# Nanobody substitutions against an HPt domain-containing protein

The target is an HPt domain-containing protein from a BD1-7 clade bacterium.

Target sequence: MTQPTVDDLALKELRAIMGEDFQLLVDTFVQDSQVRIESIKQAIEGLDAEALRVAAHSFKGSALNLSAGKLTELCRQLEQKGRDGTLEGAAQILMDIRTEYDAVRAHLRAE

Starting nanobody, numbered sequentially along the chain: QVQLQESGGGLVQAGGSLRLSCAASGNVDYSLIMGWYRQAPGKEREFVAAILVTGSARYADSVKGRFTISRDNAKNTVYLQMNSLKPEDTAVYYCASHFRHYWGQGTQVTVSS

Modelled complex:
Amino acid sequence: MTQPTVDDLALKELRAIMGEDFQLLVDTFVQDSQVRIESIKQAIEGLDAEALRVAAHSFKGSALNLSAGKLTELCRQLEQKGRDGTLEGAAQILMDIRTEYDAVRAHLRAE
Amino acid sequence: QVQLQESGGGLVQAGGSLRLSCAASGNVDYSLIMGWYRQAPGKEREFVAAILVTGSARYADSVKGRFTISRDNAKNTVYLQMNSLKPEDTAVYYCASHFRHYWGQGTQVTVSS
């Protein structure tokens, strides 16, 4: 059984601050995430370690806004692979990212 | 990897205005949420204002109508325009980015009677 992937205290505070705009924040995060995941996929398919580093770094930044610790860590791992100039294992980490992103998105929309 | 630097604080008479700035530097990436918090002596840090990357802004009730938050996404900078300042607004003001993950060092705002 997987533990929640978002800090629930931080999320409660975020909902309180944003009020009715919380849905706008979630929609913005989802739109950004879709762009970032596609960029990571393209970097892997193109064997472009620098593009991987840049895309993973940006997604890590987006995930931090939601206090999504597991997603942030997975993005950090991809960023490091790009910094190291390697794509080895990157496809598996991207699969893990997709799974974790789905869990984060579901959590954010569960109200 | 993100550094935040506040500026614009100081001493001002009640009723006056100040404009705070917060510039993000270092390994900056786009923050969905930037904001301002404040901490008065002997009190806990409290929320003042937040702004989404889209420009949508939220305020604490105590500052609504007097303070305006804005951001320049190209410069990774957030601003807080503080009008009609009261002695109760005296505090160290902190900038935050990526919601509350990164913090600046703070800038002192002192409002005298």

All structures and outcomes here come from computation, so they are plausible predictions that no measurement has checked.

## CDR2 and its partners in CDR1

Q: Binder R58 hydrogen-bonds to the backbone of target I17 and M18 and rests against M18 and D21. Is R58H predicted to favour or disfavour binding?

A: It does neither, and the starting design stays. Histidine gives up the backbone bonds but still touches target M18 and D21 and hydrogen-bonds to D21. A compact polar ring seems to make a roughly even trade.

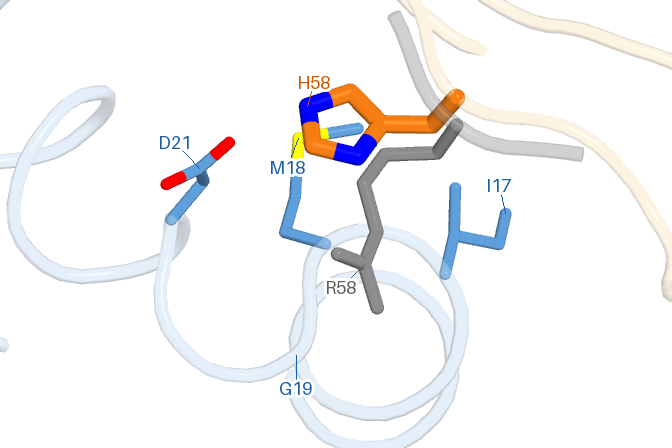
R58H beside target I17, M18 and D21, with the old side chain gray, the new one orange and target residues blue. Each close-up shows one of several predicted models, with close polar atoms joined by dashes; only those that persist from model to model count as bonds in the text.

Q: Binder I33 touches target L14 and L25 and makes a backbone hydrogen bond to N65, while binder L52 lies against target M18, L24 and L25. If you try I33M with L52V, what outcome would you anticipate?

A: A predicted decline. Methionine meets target L14 and I17 but loses L25 and the N65 bond, and valine keeps only M18. Poorer coverage of this hydrophobic patch is the likely cost, though either substitution could be responsible.

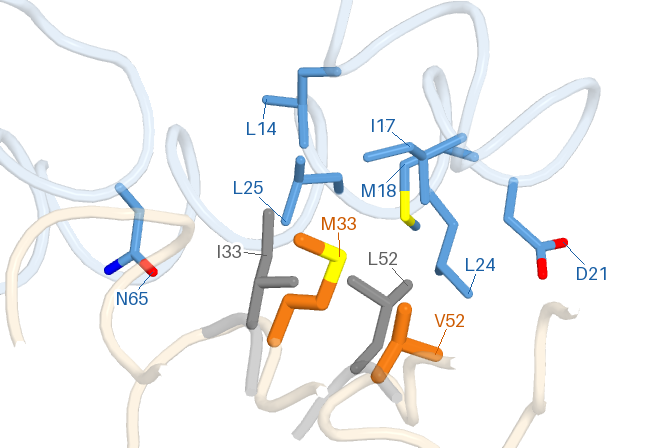
I33M and L52V near target L14, I17, M18, L24, L25 and N65.

Q: Binder N27 only grazes target H57 and E79, and binder L52 covers target M18, L24 and L25. Does N27P with L52A improve or worsen predicted binding?

A: It worsens it. Proline settles against target H57, but alanine hardly reaches M18 and leaves both leucines. Shortening binder position 52 is the probable cause, although the proline's effect is not separated out.

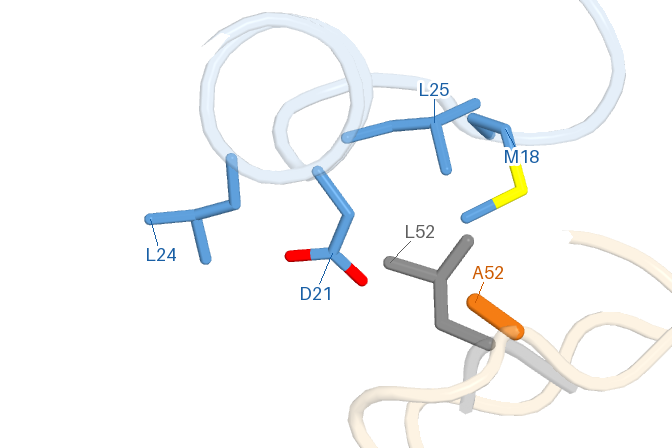
L52A facing target M18, D21, L24 and L25.

## CDR1 and the surrounding loops

Q: Binder L32 contacts target L25, F29 and N65, with a backbone hydrogen bond to N65, and binder Y102 leans on target L64. Is the effect of L32K with Y102K on predicted affinity positive, negative or null?

A: Strongly negative. Binder K32 touches only target G61, and binder K102 has no lasting contact. Both substitutions bring a charge to largely nonpolar surface, which probably costs hydration without offering a partner in return.

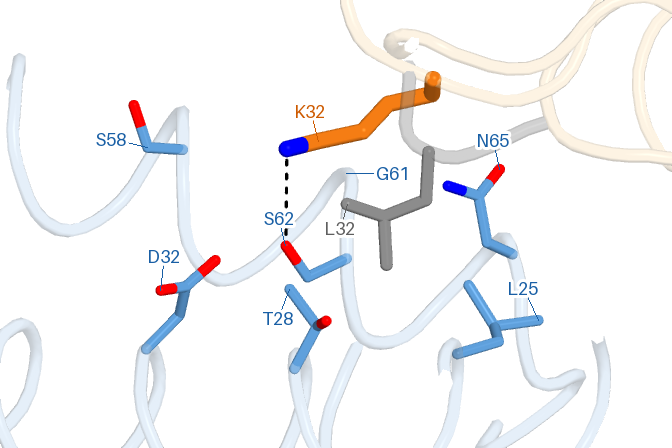
L32K near target L25, T28, G61, S62 and N65.

Q: You need a binder at least as good as the best design so far. Binder Y30 skims target D32, R36 and N65, and binder L52 sits on target M18, L24 and L25. Does Y30N with L52S clear that bar?

A: No, it is predicted to fall short. Asparagine touches target S58 and hydrogen-bonds to its backbone, while its own backbone bonds to N65. Serine, however, scarcely reaches target M18. Every variant that shortens binder L52 does worse, suggesting that its hydrophobic reach matters, though each also carries a second substitution.

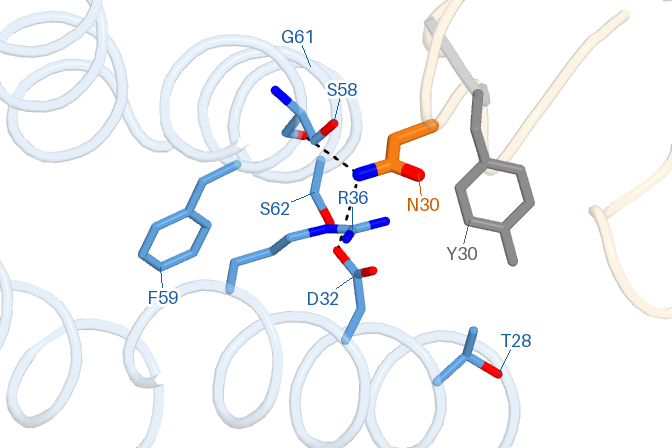
Y30N near target D32, R36, S58 and S62.

Q: Binder I33 touches target L14 and L25 and bonds through its backbone to N65. Binder R58 touches target M18 and D21 and bonds to the I17 and M18 backbone. Does I33L with R58L leave predicted binding intact?

A: No, it impairs it severely. Binder L33 keeps only the backbone bond. Binder L58 still touches target M18 and D21, but its side chain cannot hydrogen-bond. Lost packing and lost polar contacts probably both contribute.

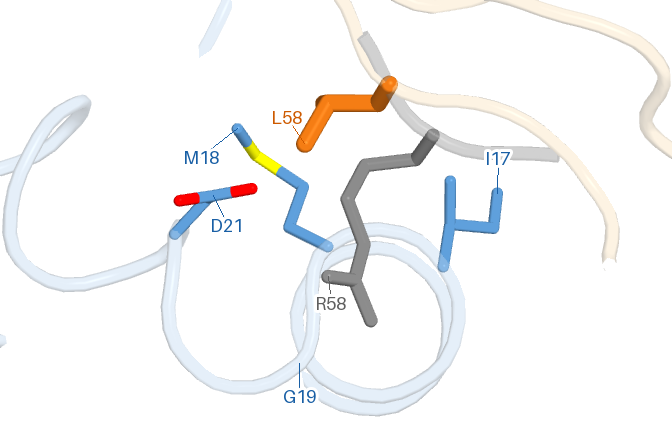
R58L beside target I17, M18 and D21.

Q: Binder L32 contacts target L25, F29 and N65, and binder F99 contacts target E13, L14, I17 and N65. Both make backbone bonds to N65. Is L32F with F99R predicted to favour or disfavour binding?

A: It strongly disfavours it. No reliable bound arrangement emerges, so there are no new contacts to interpret. Arginine may be a poor match for the nonpolar target L14 and I17, but this variant alone cannot assign the blame.

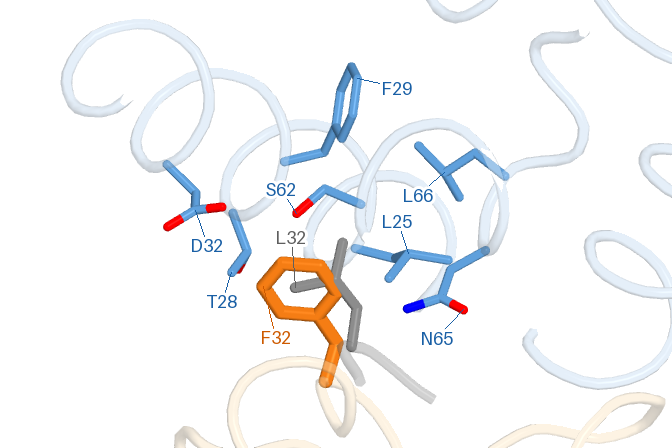
L32F with target L25, F29, S62 and N65.

Q: Binder Y30 makes only glancing contact with target D32, R36 and N65, as does binder S31 with N65. What would you anticipate from Y30T with S31A?

A: A predicted improvement, and this becomes the best design so far. Threonine rests on target S62, hydrogen-bonds to the S58 backbone and bonds through its own backbone to N65. Alanine remains almost out of contact, while binder F99 exchanges target N65 for A10. The smaller residue at position 30 probably seats the loop better, although the two substitutions are tested together.

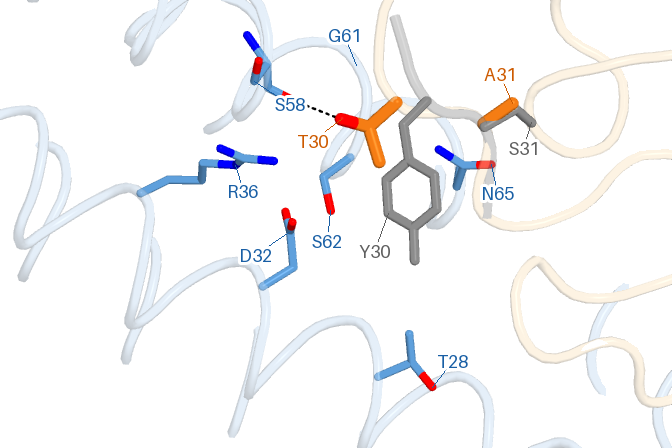
Y30T and S31A near target D32, R36, S58, S62 and N65.

Q: Binder F99 now lies against target A10, E13, L14 and I17. Can you tell whether F99Y improves or worsens predicted binding?

A: It worsens it. Tyrosine keeps those contacts and adds a hydrogen bond to the target L14 backbone, so no lost contact explains the result. Burying a hydroxyl in this mostly nonpolar site may cost more than the bond repays.

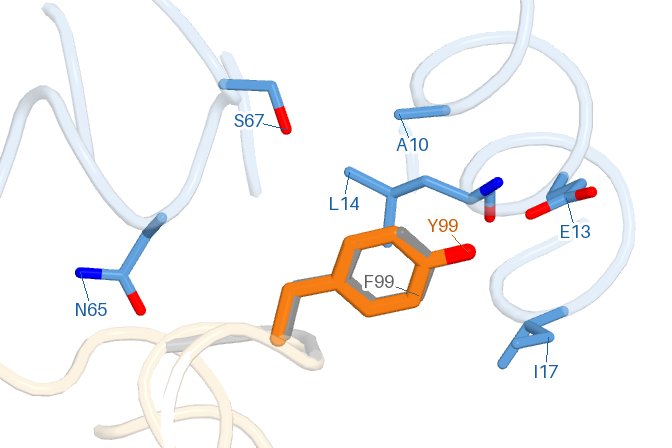
F99Y against target A10, E13, L14 and I17.

Q: Binder L32 still contacts target L25, F29 and N65, with its backbone bond to N65. Is the effect of L32F alone on predicted affinity positive, negative or null?

A: Positive, and it is carried forward. The ring touches target T28, F29, D32, S62 and N65, the backbone bond survives, and binder D29 gains a salt bridge to target R36. Phenylalanine likely fills the space more fully. This points to F99R as the trouble in the earlier pairing, although binder positions 30 and 31 have also changed since then.

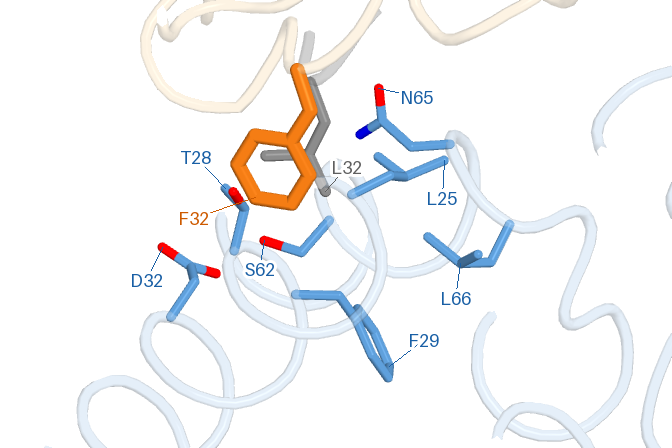
L32F among target T28, F29, D32, S62 and N65.

Q: Binder T30 nestles against target S58, G61 and S62, with a backbone bond to N65. Does restoring tyrosine with T30Y give a binder that at least matches the best design so far?

A: No, it is predicted to fall far short. Tyrosine touches target D32, R36, S58 and S62 and hydrogen-bonds to R36, but binder D29 loses its salt bridge to that arginine. The bulky ring may crowd a site suited to a small residue, which supports crediting threonine for the earlier gain.

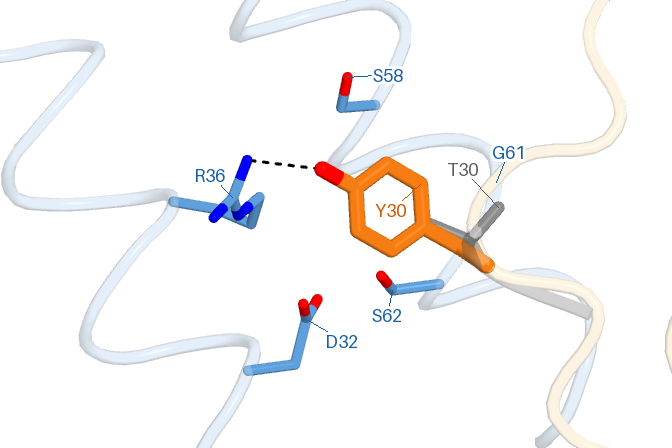
T30Y near target D32, R36, S58, G61 and S62.

## CDR2 around target D21 and L24

Q: Binder T54 rests on target L24. Does T54D leave predicted binding intact?

A: No, it impairs it greatly. Aspartate nearly loses touch with target L24, and binder S56 loses its hydrogen bond to target D21. A negative charge probably suits neither the leucine surface nor the nearby acidic side chain.

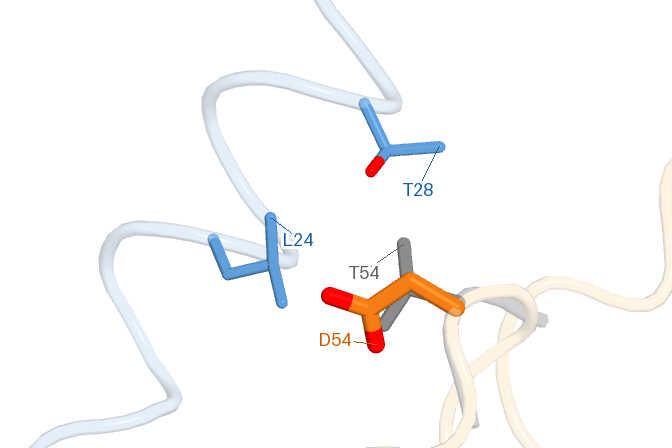
T54D beside target L24 and T28.

Q: Binder S56 hydrogen-bonds to target D21. Is S56A predicted to favour or disfavour binding?

A: It does neither, so serine stays for now. Alanine only brushes target D21 and L24. The hydrogen bond appears dispensable, perhaps because water can replace it, so its loss is unlikely to explain the T54D result.

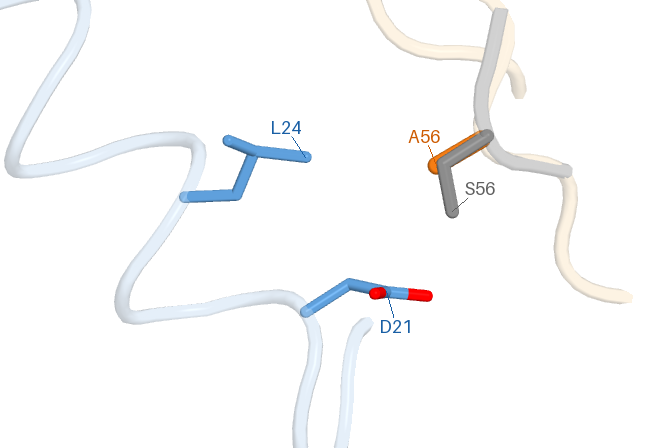
S56A beside target D21 and L24.

Q: Binder R58 touches target M18 and hydrogen-bonds to the backbone of I17 and M18. If you try R58Y, what would you anticipate?

A: A steep predicted decline. Tyrosine touches target I17, M18 and D21 and bonds to D21, but the backbone bonds vanish. Further away, binder D29 loses its salt bridge to target R36. Histidine makes a similar trade without penalty, so the larger ring may be shifting the binder out of position.

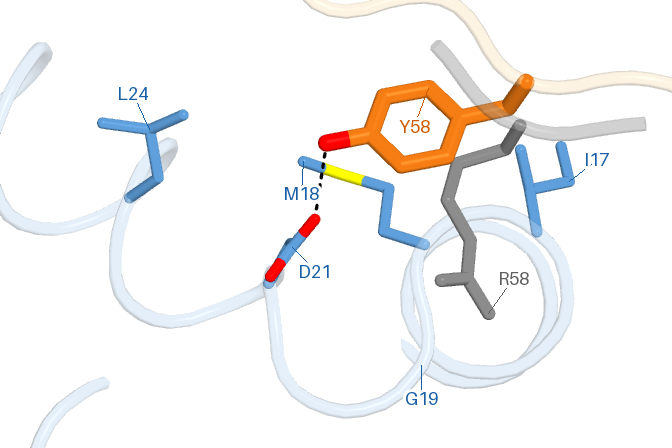
R58Y against target I17, M18, D21 and L24.

Q: Binder T54 contacts target L24, and binder S56 bonds to target D21. Does T54V with S56A improve or worsen predicted binding?

A: It improves it, and both substitutions join the best design so far. Valine keeps the contact with target L24, alanine rests against D21, and binder R58 gains a salt bridge to D21. Since S56A alone is neutral, the gain probably comes from valine's better match to a leucine surface, or from the two acting together.

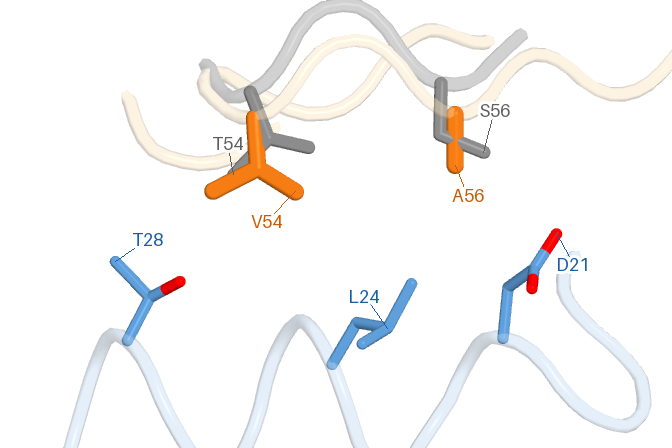
T54V and S56A near target D21, L24 and T28.

## Contacts across the CDR loops

Q: Binder R58 now touches target I17 and M18, bonds to the M18 backbone and forms a salt bridge with D21. Binder R100 forms another with target E13. Is the effect of R58Y with R100H on predicted affinity positive, negative or null?

A: Strongly negative. Tyrosine hydrogen-bonds to target D21 and histidine to E13, but both salt bridges disappear, as does the bond to the M18 backbone. R58Y is already very costly alone, so this says little about R100H itself.

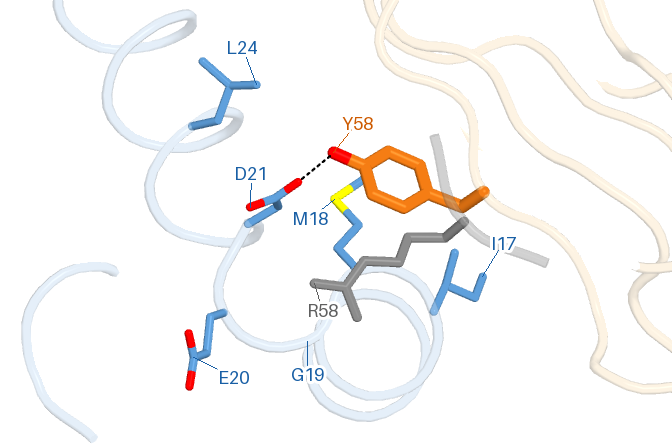
R58Y near target I17, M18, E20 and D21.

Q: Binder F32 contacts target T28, F29, D32, S62 and N65, with a backbone bond to N65, while binder V53 just skims target T28. Does F32G with V53I at least match the best design so far?

A: No, it is predicted to fall far below it. Glycine hardly meets target N65, and isoleucine still only skims T28. Binder T30 also loses target G61, S62 and N65, despite new contacts from neighbouring binder residues to target H57 and E79. Removing the ring probably empties its site and unseats CDR1, though V53I is not tested separately.

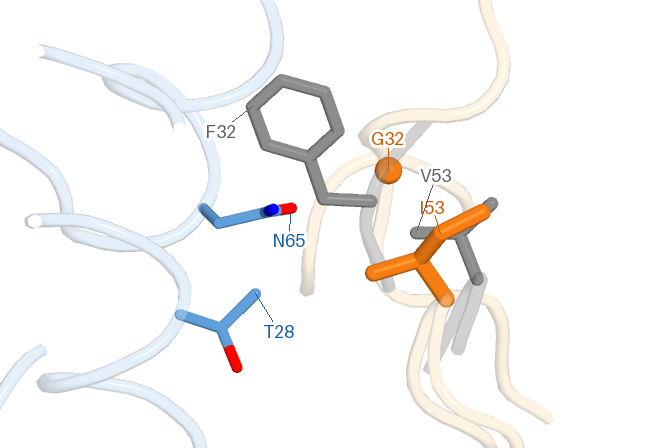
F32G and V53I near target T28 and N65, with the old binder laid onto the new pose.

## The interface as a whole

The best design overall carries Y30T, S31A, L32F, T54V and S56A. It is predicted to bind far better than the start, with a confidently modelled interface.

Final sequence: QVQLQESGGGLVQAGGSLRLSCAASGNVDTAFIMGWYRQAPGKEREFVAAILVVGAARYADSVKGRFTISRDNAKNTVYLQMNSLKPEDTAVYYCASHFRHYWGQGTQVTVSS

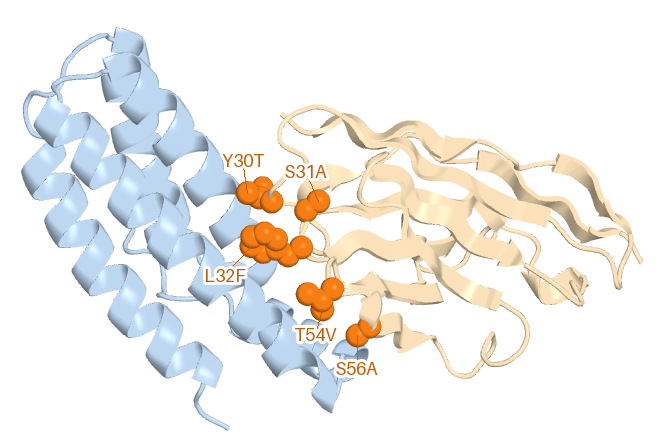
The final complex, with the target pale blue, the binder pale orange and side chains that differ from the start as orange spheres.

In CDR1, the predictions favor a small residue such as threonine at binder position 30, against target S58, G61 and S62, and phenylalanine at 32, reaching target T28 and F29. Both positions, along with binder I33, make backbone hydrogen bonds to target N65.

Across the target's hydrophobic surface, they favor keeping binder I33 and L52 on M18 and L25, placing valine at 54 on L24, and retaining phenylalanine at 99 on A10, L14 and I17. Alanine suffices at binder position 56. Arginine at 58 suits target D21 and the M18 backbone, with histidine tolerated in the starting design. Binder R100 pairs with target E13, and binder H98, H101 and Y102 cover target L64, though none of these is tested alone.

The predictions argue against tyrosine at binder positions 30, 58 and 99 and aspartate at 54. Paired substitutions also caution against shrinking 32 or 52 and against a charge at 32 or 99. Here, a well-fitting side chain often appears to matter more than an added hydrogen bond.